# Mutations in a nanobody designed against a Natrinema DUF7344 protein

The starting design was a 118-residue nanobody (VHH) directed at a DUF7344 domain-containing protein from Natrinema. All structures and binding effects described here were computed, and none was measured.

Target sequence, possibly a single domain: MGGDRAELDPFALSSAVDDRPVDDVFRLLASPTARATIVYCHQQPSPAVEELADVIAGVAASADGTIASPADRDRIRIQLYHETLPRLEDMGLLAFDRESGDVTETSIPESILDCLRAVE

Starting binder sequence: EVQLQASGGGLVQPGGSLRLSCAASGIPVLFLRTSWYRQAPGKQREVVATISSVGSLEYQDSVEGRFTISRDMAKNTVYLQMNSLKPEDTAVYFCNAENVLNLEVEYWGQGTQVTVSS

Predicted starting complex, target first:
Amino acid sequence: MGGDRAELDPFALSSAVDDRPVDDVFRLLASPTARATIVYCHQQPSPAVEELADVIAGVAASADGTIASPADRDRIRIQLYHETLPRLEDMGLLAFDRESGDVTETSIPESILDCLRAVE
Amino acid sequence: EVQLQASGGGLVQPGGSLRLSCAASGIPVLFLRTSWYRQAPGKQREVVATISSVGSLEYQDSVEGRFTISRDMAKNTVYLQMNSLKPEDTAVYFCNAENVLNLEVEYWGQGTQVTVSS
Repeated sequence: MGGDRAELDPFALSSAVDDRPVDDVFRLLASPTARATIVYCHQQPSPAVEELADVIAGVAASADGTIASPADRDRIRIQLYHETLPRLEDMGLLAFDRESGDVTETSIPESILDCLRAVE
Repeated sequence: EVQLQASGGGLVQPGGSLRLSCAASGIPVLFLRTSWYRQAPGKQREVVATISSVGSLEYQDSVEGRFTISRDMAKNTVYLQMNSLKPEDTAVYFCNAENVLNLEVEYWGQGTQVTVSS
């Protein structure tokens, strides 16, 4: 259990986000695709967007009891490329090379991981 | 289809050890918050140990220091290493997992019996 985070202690929330506004962090973590990307990139250091799209589409379909279609993967790939990865990059959590389609660096601070544990 | 298969139970003497396995199929364990539960006869099911999607560990007070939860990404399996077993650890053990992408989705494995008796 994530103790202080789960109880929404104002001091703990302030300390858990470093230089990032609390609202922006939790808004990001409300996105299933953002959560999955953080979890995957934390463990797998340099995925291509295609790899992320395949994995995330499969996991999302599993949650619904279905099988991911090519259209599902394309939708997630577009979301990753145009929204999720740029957003994570803007927050300083990873580097995304739009030209190659690769995540080239991942740096997820413990404060962000604490917030993710609190919402899961 | 996501399935969890728990195994590794058995009969051991007090002080003995067992390792339980929860093999997942249909989803990488990386995207799961996985817990071991146990249920003794006539008792309510209780959580014993949890490993979060990012690897954080939590234990019930009565097993901390004796039980260790871990995972193996290559085998897509979560383990519960149970050392210094006591008769009060006798129960059916279940693995449970929650999907990080949809936090309301939960999966349960079949139980595996652990019996600690002299």

Residues are numbered sequentially along each chain, without an antibody numbering scheme. The binder lay across a largely helical surface. In CDR1, Leu30 and Phe31 covered target Val39 and Tyr40. CDR2 faced target Leu113, Leu116, Arg117 and Glu120, while CDR3 stretched from target Arg35 to Ala63. Each trial mutated the parent sequence, meaning the best binder up to that point.

## Ser52→Leu

Ser52 in CDR2 rested against target Arg117. With Ser52→Leu, predicted affinity stayed about where it was, and the parent sequence was retained. Leucine met the same arginine. Elsewhere, hydrogen bonds formed to target Gln43 while binder Leu103 lost contact with target Glu120, changes that may have offset each other.

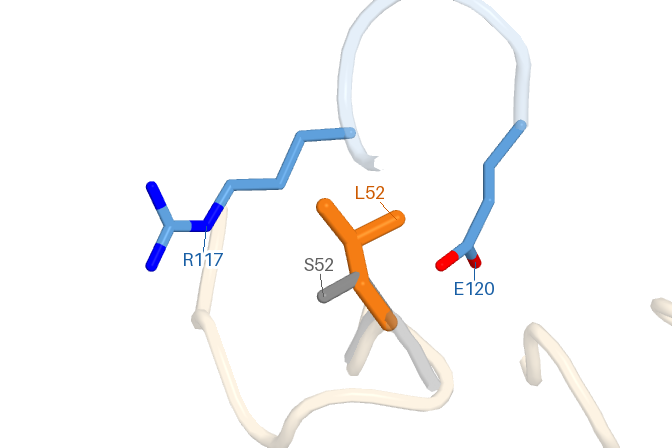
Ser52→Leu near target Arg117 and Glu120, with the old side chain gray, the new one orange and target residues blue. Dashes in these pictures mark polar contacts in a single prediction; a bond that most other predictions lack is treated as absent in the text.

## Ser53→Thr

Ser53 in CDR2 touched target Val39 and hydrogen-bonded to Glu120 through both backbone and side chain. Placed in the parent sequence, Ser53→Thr shifted predicted binding favorably and was carried forward. Threonine preserved these interactions and also packed against Glu120, while CDR3 gained contacts with target Pro32 and Ala36. The added methyl group probably tightened the fit without sacrificing the hydroxyl.

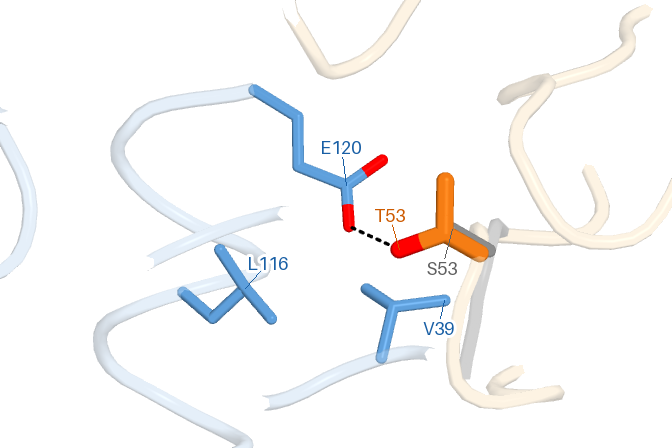
Ser53→Thr with target Val39, Leu116 and Glu120.

## Gly26→Ala + Ser56→Glu

The backbone of Gly26 in CDR1 hydrogen-bonded to target Ser62, and Ser56 in CDR2 touched target Arg117. The modelled interface was likely about as good as that of the parent sequence, which was kept. Ala26 maintained the backbone bond. Glu56 formed a salt bridge with Arg117 but approached target Glu110, where repulsion may have cancelled the benefit.

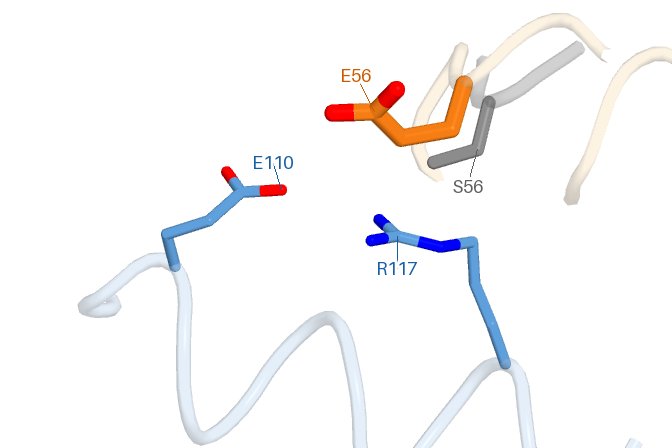
Ser56→Glu with target Glu110 and Arg117.

## Val54→Phe

Val54 in CDR2 lay against target His42 and Leu113. Here Val54→Phe lowered predicted binding sharply and was discarded. The ring contacted target Leu113, Leu116 and Arg117 but not His42, and binder Ser52 lost its contact with Arg117. Phenylalanine was probably too bulky to let the loop settle.

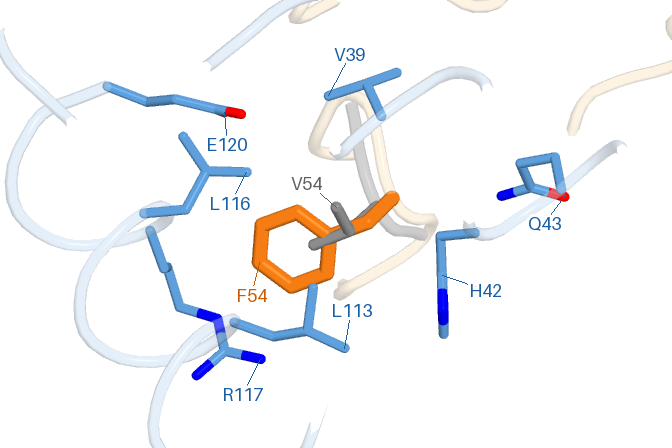
Val54→Phe with target His42, Leu113, Leu116 and Arg117.

## Phe31→His + Asn99→His

Phe31 in CDR1 occupied a hydrophobic patch formed by target Ala36, Val39, Tyr40, Val55 and Val59. Asn99 in CDR3 touched target Ala63. The predicted effect on affinity was strongly detrimental, and the pair was dropped. The binder adopted a different pose, with His31 touching target Val59 and hydrogen-bonding to Ser62, and His99 only grazing target Gln43. Losing the nonpolar ring may have unseated CDR1, although the two mutations' effects could not be separated.

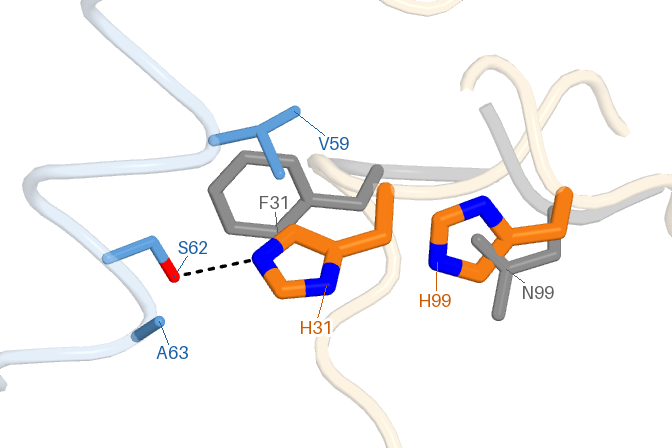
Phe31→His + Asn99→His near target Val59, Ser62 and Ala63, with the old binder overlaid on the new pose.

## Val100→Gln

Val100 in CDR3 packed against target Arg35 and Ala36, and its backbone hydrogen-bonded to Arg35. The computed verdict on Val100→Gln was reduced binding, so valine stayed. Glutamine kept the backbone bond but traded both packing contacts for one with target Glu120, suggesting that a flexible polar side chain filled this site less well.

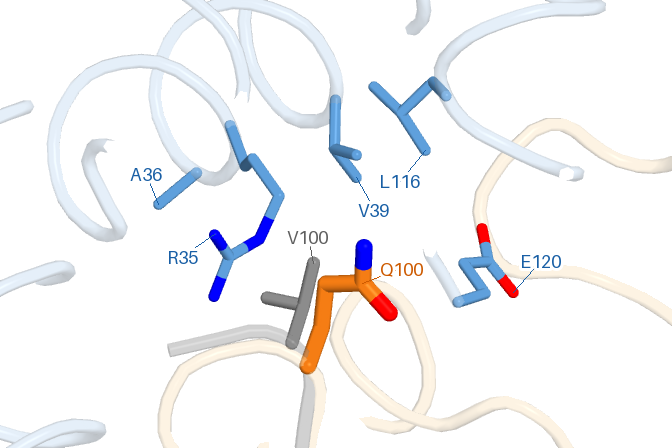
Val100→Gln with target Arg35, Ala36 and Glu120.

## Phe31→Tyr

Phe31 sat in the hydrophobic patch around target Val39 and Val59. With Phe31→Tyr, predicted affinity fell steeply, and the mutation was set aside. Tyrosine reached the same residues and hydrogen-bonded to the backbone of target Ala36, while binder Val100 lost contact with that alanine. The new bond probably did not repay the cost of burying a hydroxyl in a snug, nonpolar site.

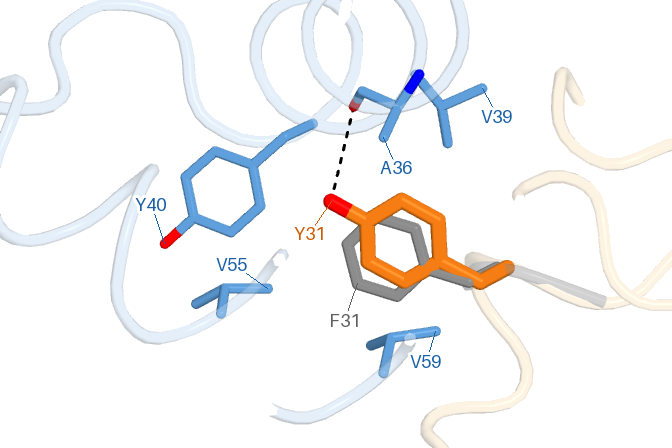
Phe31→Tyr with target Ala36, Val39, Tyr40, Val55 and Val59.

## Leu103→Ile

Leu103 in CDR3 contacted target Arg35 and Glu120. Introducing Leu103→Ile shifted predicted binding unfavorably, and the parent sequence was retained. Isoleucine touched only Glu120, although binder Asn99 gained a hydrogen bond to the backbone of target Val59. Branching closer to the backbone may have kept the side chain from spanning both partners.

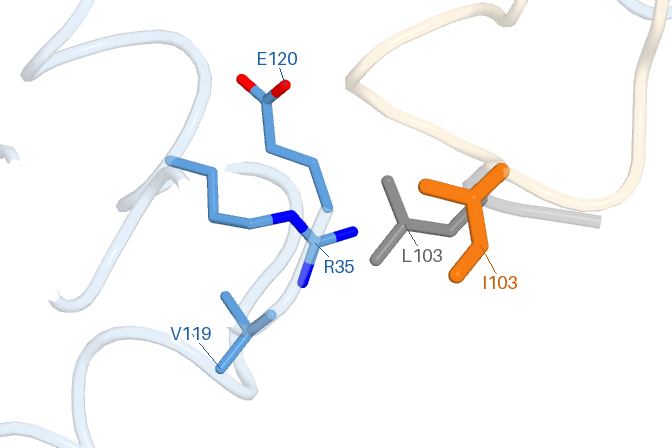
Leu103→Ile with target Arg35, Val119 and Glu120.

## Leu101→Ala

Leu101 in CDR3 touched target Pro32, Ala36, Val59 and Ala60, with a backbone hydrogen bond to Arg35. The modelled interface with Leu101→Ala was likely better, and this variant became the parent sequence. Alanine kept only the Val59 contact, while binder Asn99 gained a hydrogen bond to that valine's backbone. The contacts do not readily explain the gain, since this bond also accompanied Leu103→Ile; leucine may have crowded the site.

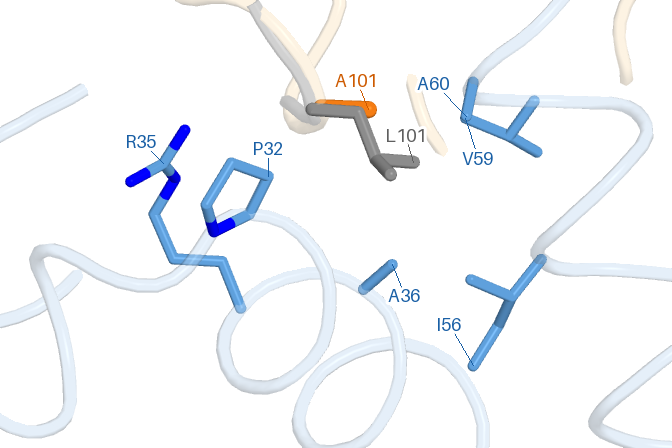
Leu101→Ala with target Pro32, Arg35, Ala36, Val59 and Ala60.

## Leu57→Thr

Leu57 in CDR2 had no consistent contact with the target. Here Leu57→Thr kept predicted binding roughly steady and was not adopted. Threonine also stayed clear of the target, which probably explains the indifference.

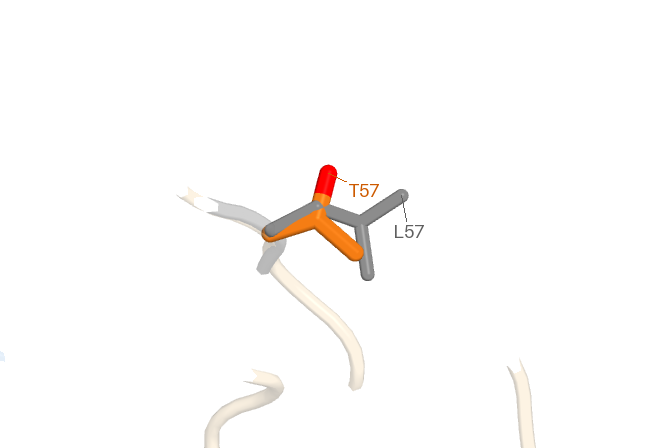
Leu57→Thr, with no target residue near enough to be drawn.

## Ser52→Thr

Ser52 still leaned on target Arg117. Little effect on affinity was predicted for Ser52→Thr, and serine remained. Threonine made the same contact, as leucine had, suggesting that extra bulk here found nothing further to engage.

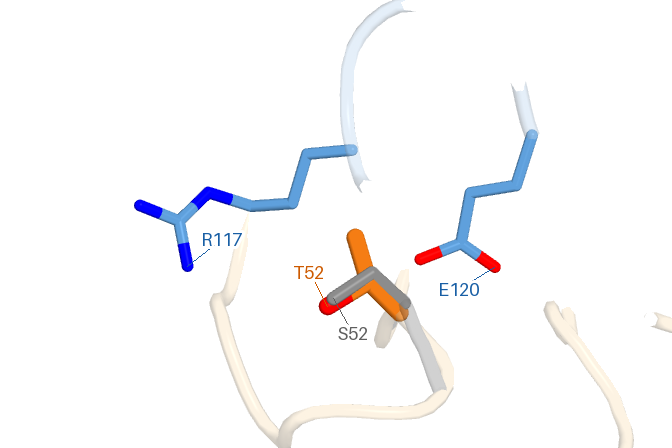
Ser52→Thr with target Arg117 and Glu120.

## Ala101→Pro + Val105→Lys

In CDR3, Ala101 touched target Val59 and Val105 touched target Ala63. The computed verdict was reduced binding, and neither mutation was kept. Pro101 added an Ala36 contact and a backbone hydrogen bond with Arg35 on the target, and Lys105 hydrogen-bonded to the Ala63 backbone. However, binder Asn99 lost both its interactions and Val100 left Ala36, so either mutation may have displaced the loop.

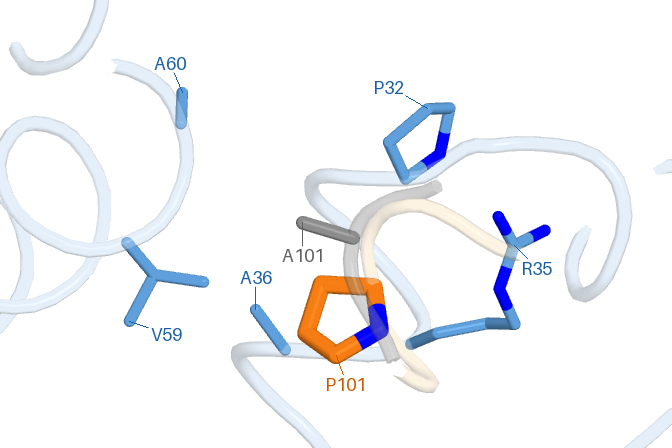
Ala101→Pro with target Arg35, Ala36 and Val59.

## Gly26→Thr + Ser56→Asp

Gly26 made its backbone hydrogen bond to target Ser62, and Ser56 now both touched and hydrogen-bonded to target Arg117. With this pair, predicted affinity fell, and the parent sequence stood. Thr26 only brushed Ser62, and Asp56 touched Arg117 without a hydrogen bond or salt bridge. Either lost bond could have contributed.

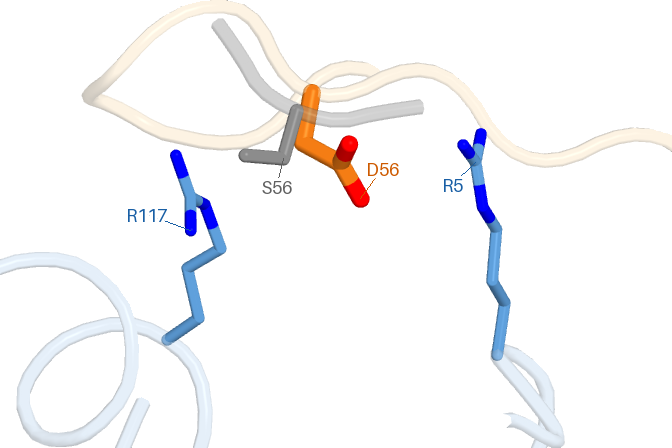
Ser56→Asp with target Arg5 and Arg117.

## Val105→Ala

Val105 rested on target Ala63. In the parent sequence, Val105→Ala left predicted binding about where it was and was not carried forward. Alanine preserved the contact and binder Asn102 also reached Ala63, so valine's extra methyl groups seemed dispensable.

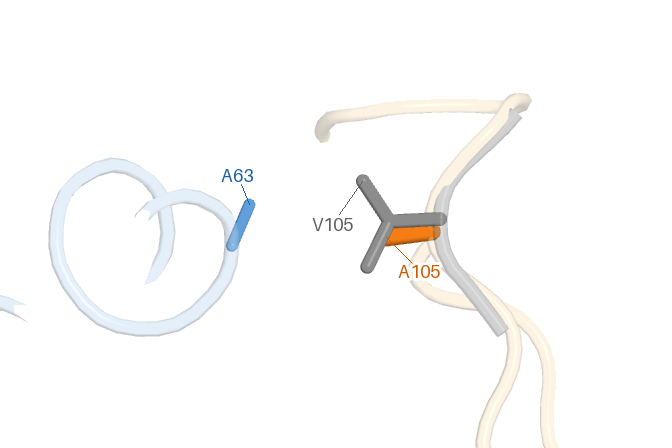
Val105→Ala with target Ala63.

## Asn99→Gly

Asn99 hydrogen-bonded to the backbone of target Val59 and touched Ala63. The modelled interface with Asn99→Gly was likely far worse, so asparagine was retained. Glycine made no lasting contact, and binder Ala101 left Val59. New hydrogen bonds elsewhere, to target Arg35 and Gln43, did not compensate. Asparagine probably anchored CDR3, whereas glycine loosened it.

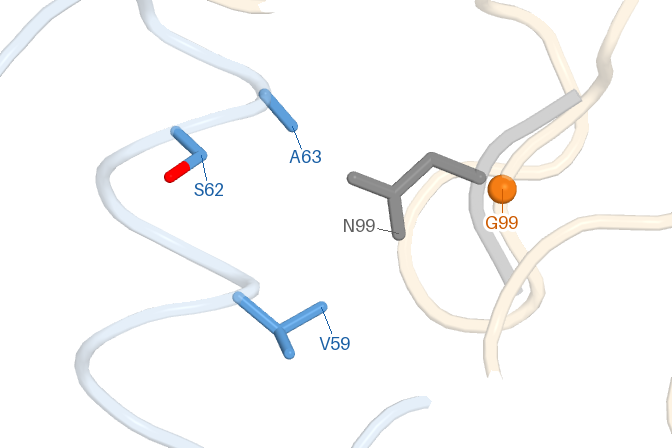
Asn99→Gly with target Val59, Ser62 and Ala63.

## Ile27→Trp + Asn102→Trp

Ile27 in CDR1 packed against target Val59 and Ser62, while Asn102 in CDR3 skimmed target Arg35 and Ala63. Here the pair lowered predicted binding greatly and was discarded. The binder could not be placed reliably, so no new contacts could be assigned. One or both large rings may have obstructed the fit.

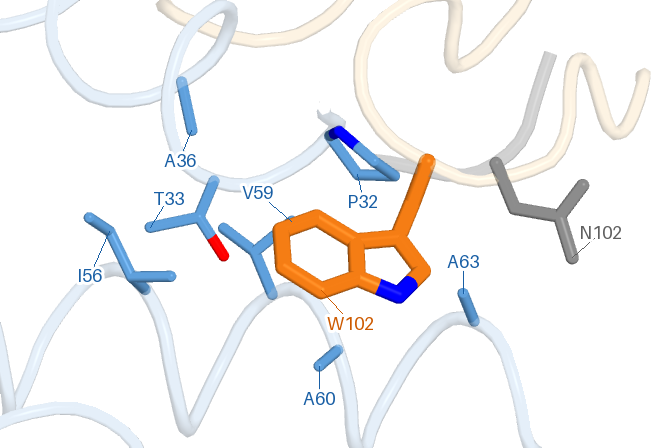
Asn102→Trp near target Pro32, Ala36, Val59 and Ala63.

## Leu103→Phe

Leu103 bridged target Arg35 and Glu120. Essentially no effect on affinity was expected from Leu103→Phe, and leucine stayed. Unlike isoleucine, phenylalanine kept both contacts, which may explain why it was tolerated. Gains elsewhere, including a salt bridge from binder Arg33 to target Glu120, brought no clear predicted advantage.

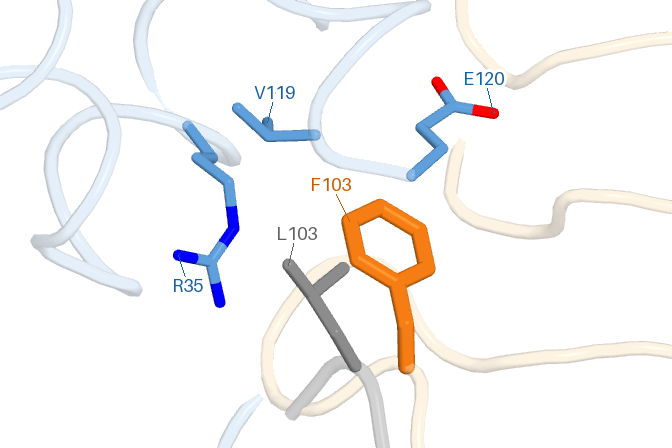
Leu103→Phe with target Arg35, Val119 and Glu120.

## Ser56→Gly + Val100→Ile

Ser56 hydrogen-bonded to target Arg117, and Val100 packed against target Arg35 and Ala36. The computed verdict was improved binding, and both mutations were adopted. Ile100 kept valine's interactions and extended to target Val39. Gly56 scarcely reached Arg117, but binder Val54 gained a backbone hydrogen bond to it and a contact with Val39, and binder Ser52 hydrogen-bonded to target Glu120. Fuller nonpolar packing, a resettled CDR2 or both may have been responsible.

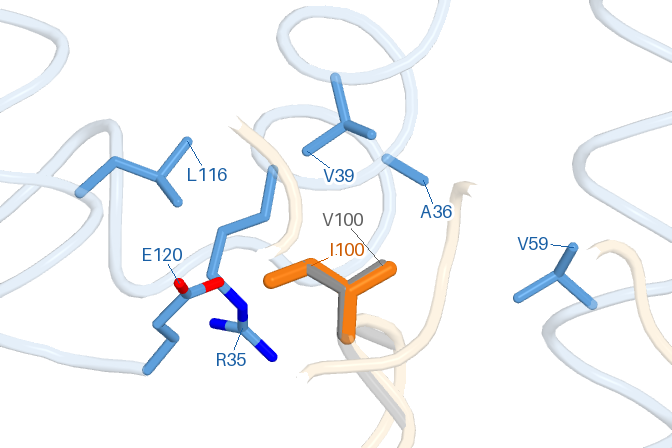
Val100→Ile with target Arg35, Ala36 and Val39.

## The resulting design and what the predictions favor

The best design carried Ser53→Thr + Ser56→Gly + Val100→Ile + Leu101→Ala. Its predicted binding was far better than that of the starting design, and its interface was modelled with confidence.

Final binder sequence: EVQLQASGGGLVQPGGSLRLSCAASGIPVLFLRTSWYRQAPGKQREVVATISTVGGLEYQDSVEGRFTISRDMAKNTVYLQMNSLKPEDTAVYFCNAENIANLEVEYWGQGTQVTVSS

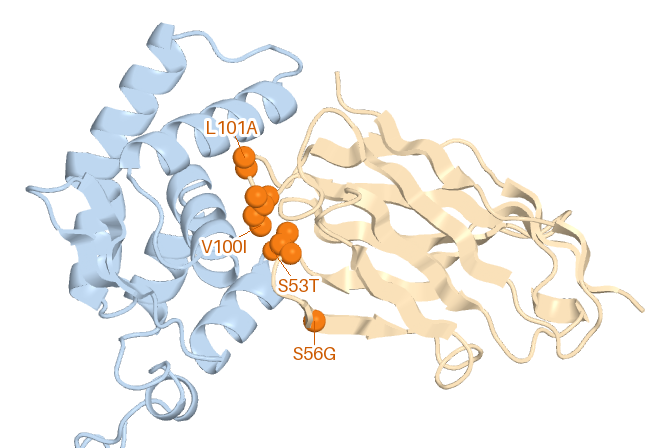
The whole final complex, with the target pale blue, the binder pale orange and side chains that differ from the start as orange spheres.

The predictions favored closely fitted nonpolar side chains on the binder: phenylalanine at 31 in the patch around target Val39 and Val59, compact valine at 54 beside target Leu113, and valine or isoleucine at 100 against target Arg35 and Ala36. Position 101 suited a small alanine, while 103 needed a side chain spanning target Arg35 and Glu120, such as leucine or phenylalanine. The favored polar anchors were Thr53, bonded to target Glu120, and Asn99, bonded to the backbone of target Val59. Binder positions 52, 57 and 105 tolerated the single mutations tried, and glycine at 56 was favored only as tested, together with Ile100.

The predictions argued against added polarity at binder positions 31 and 100, an aromatic ring at 54, glycine at 99, isoleucine at 103 and paired tryptophans at 27 and 102. On this surface they favored small adjustments of shape that preserved the anchors, and an extra hydrogen bond or salt bridge was no guarantee of a gain.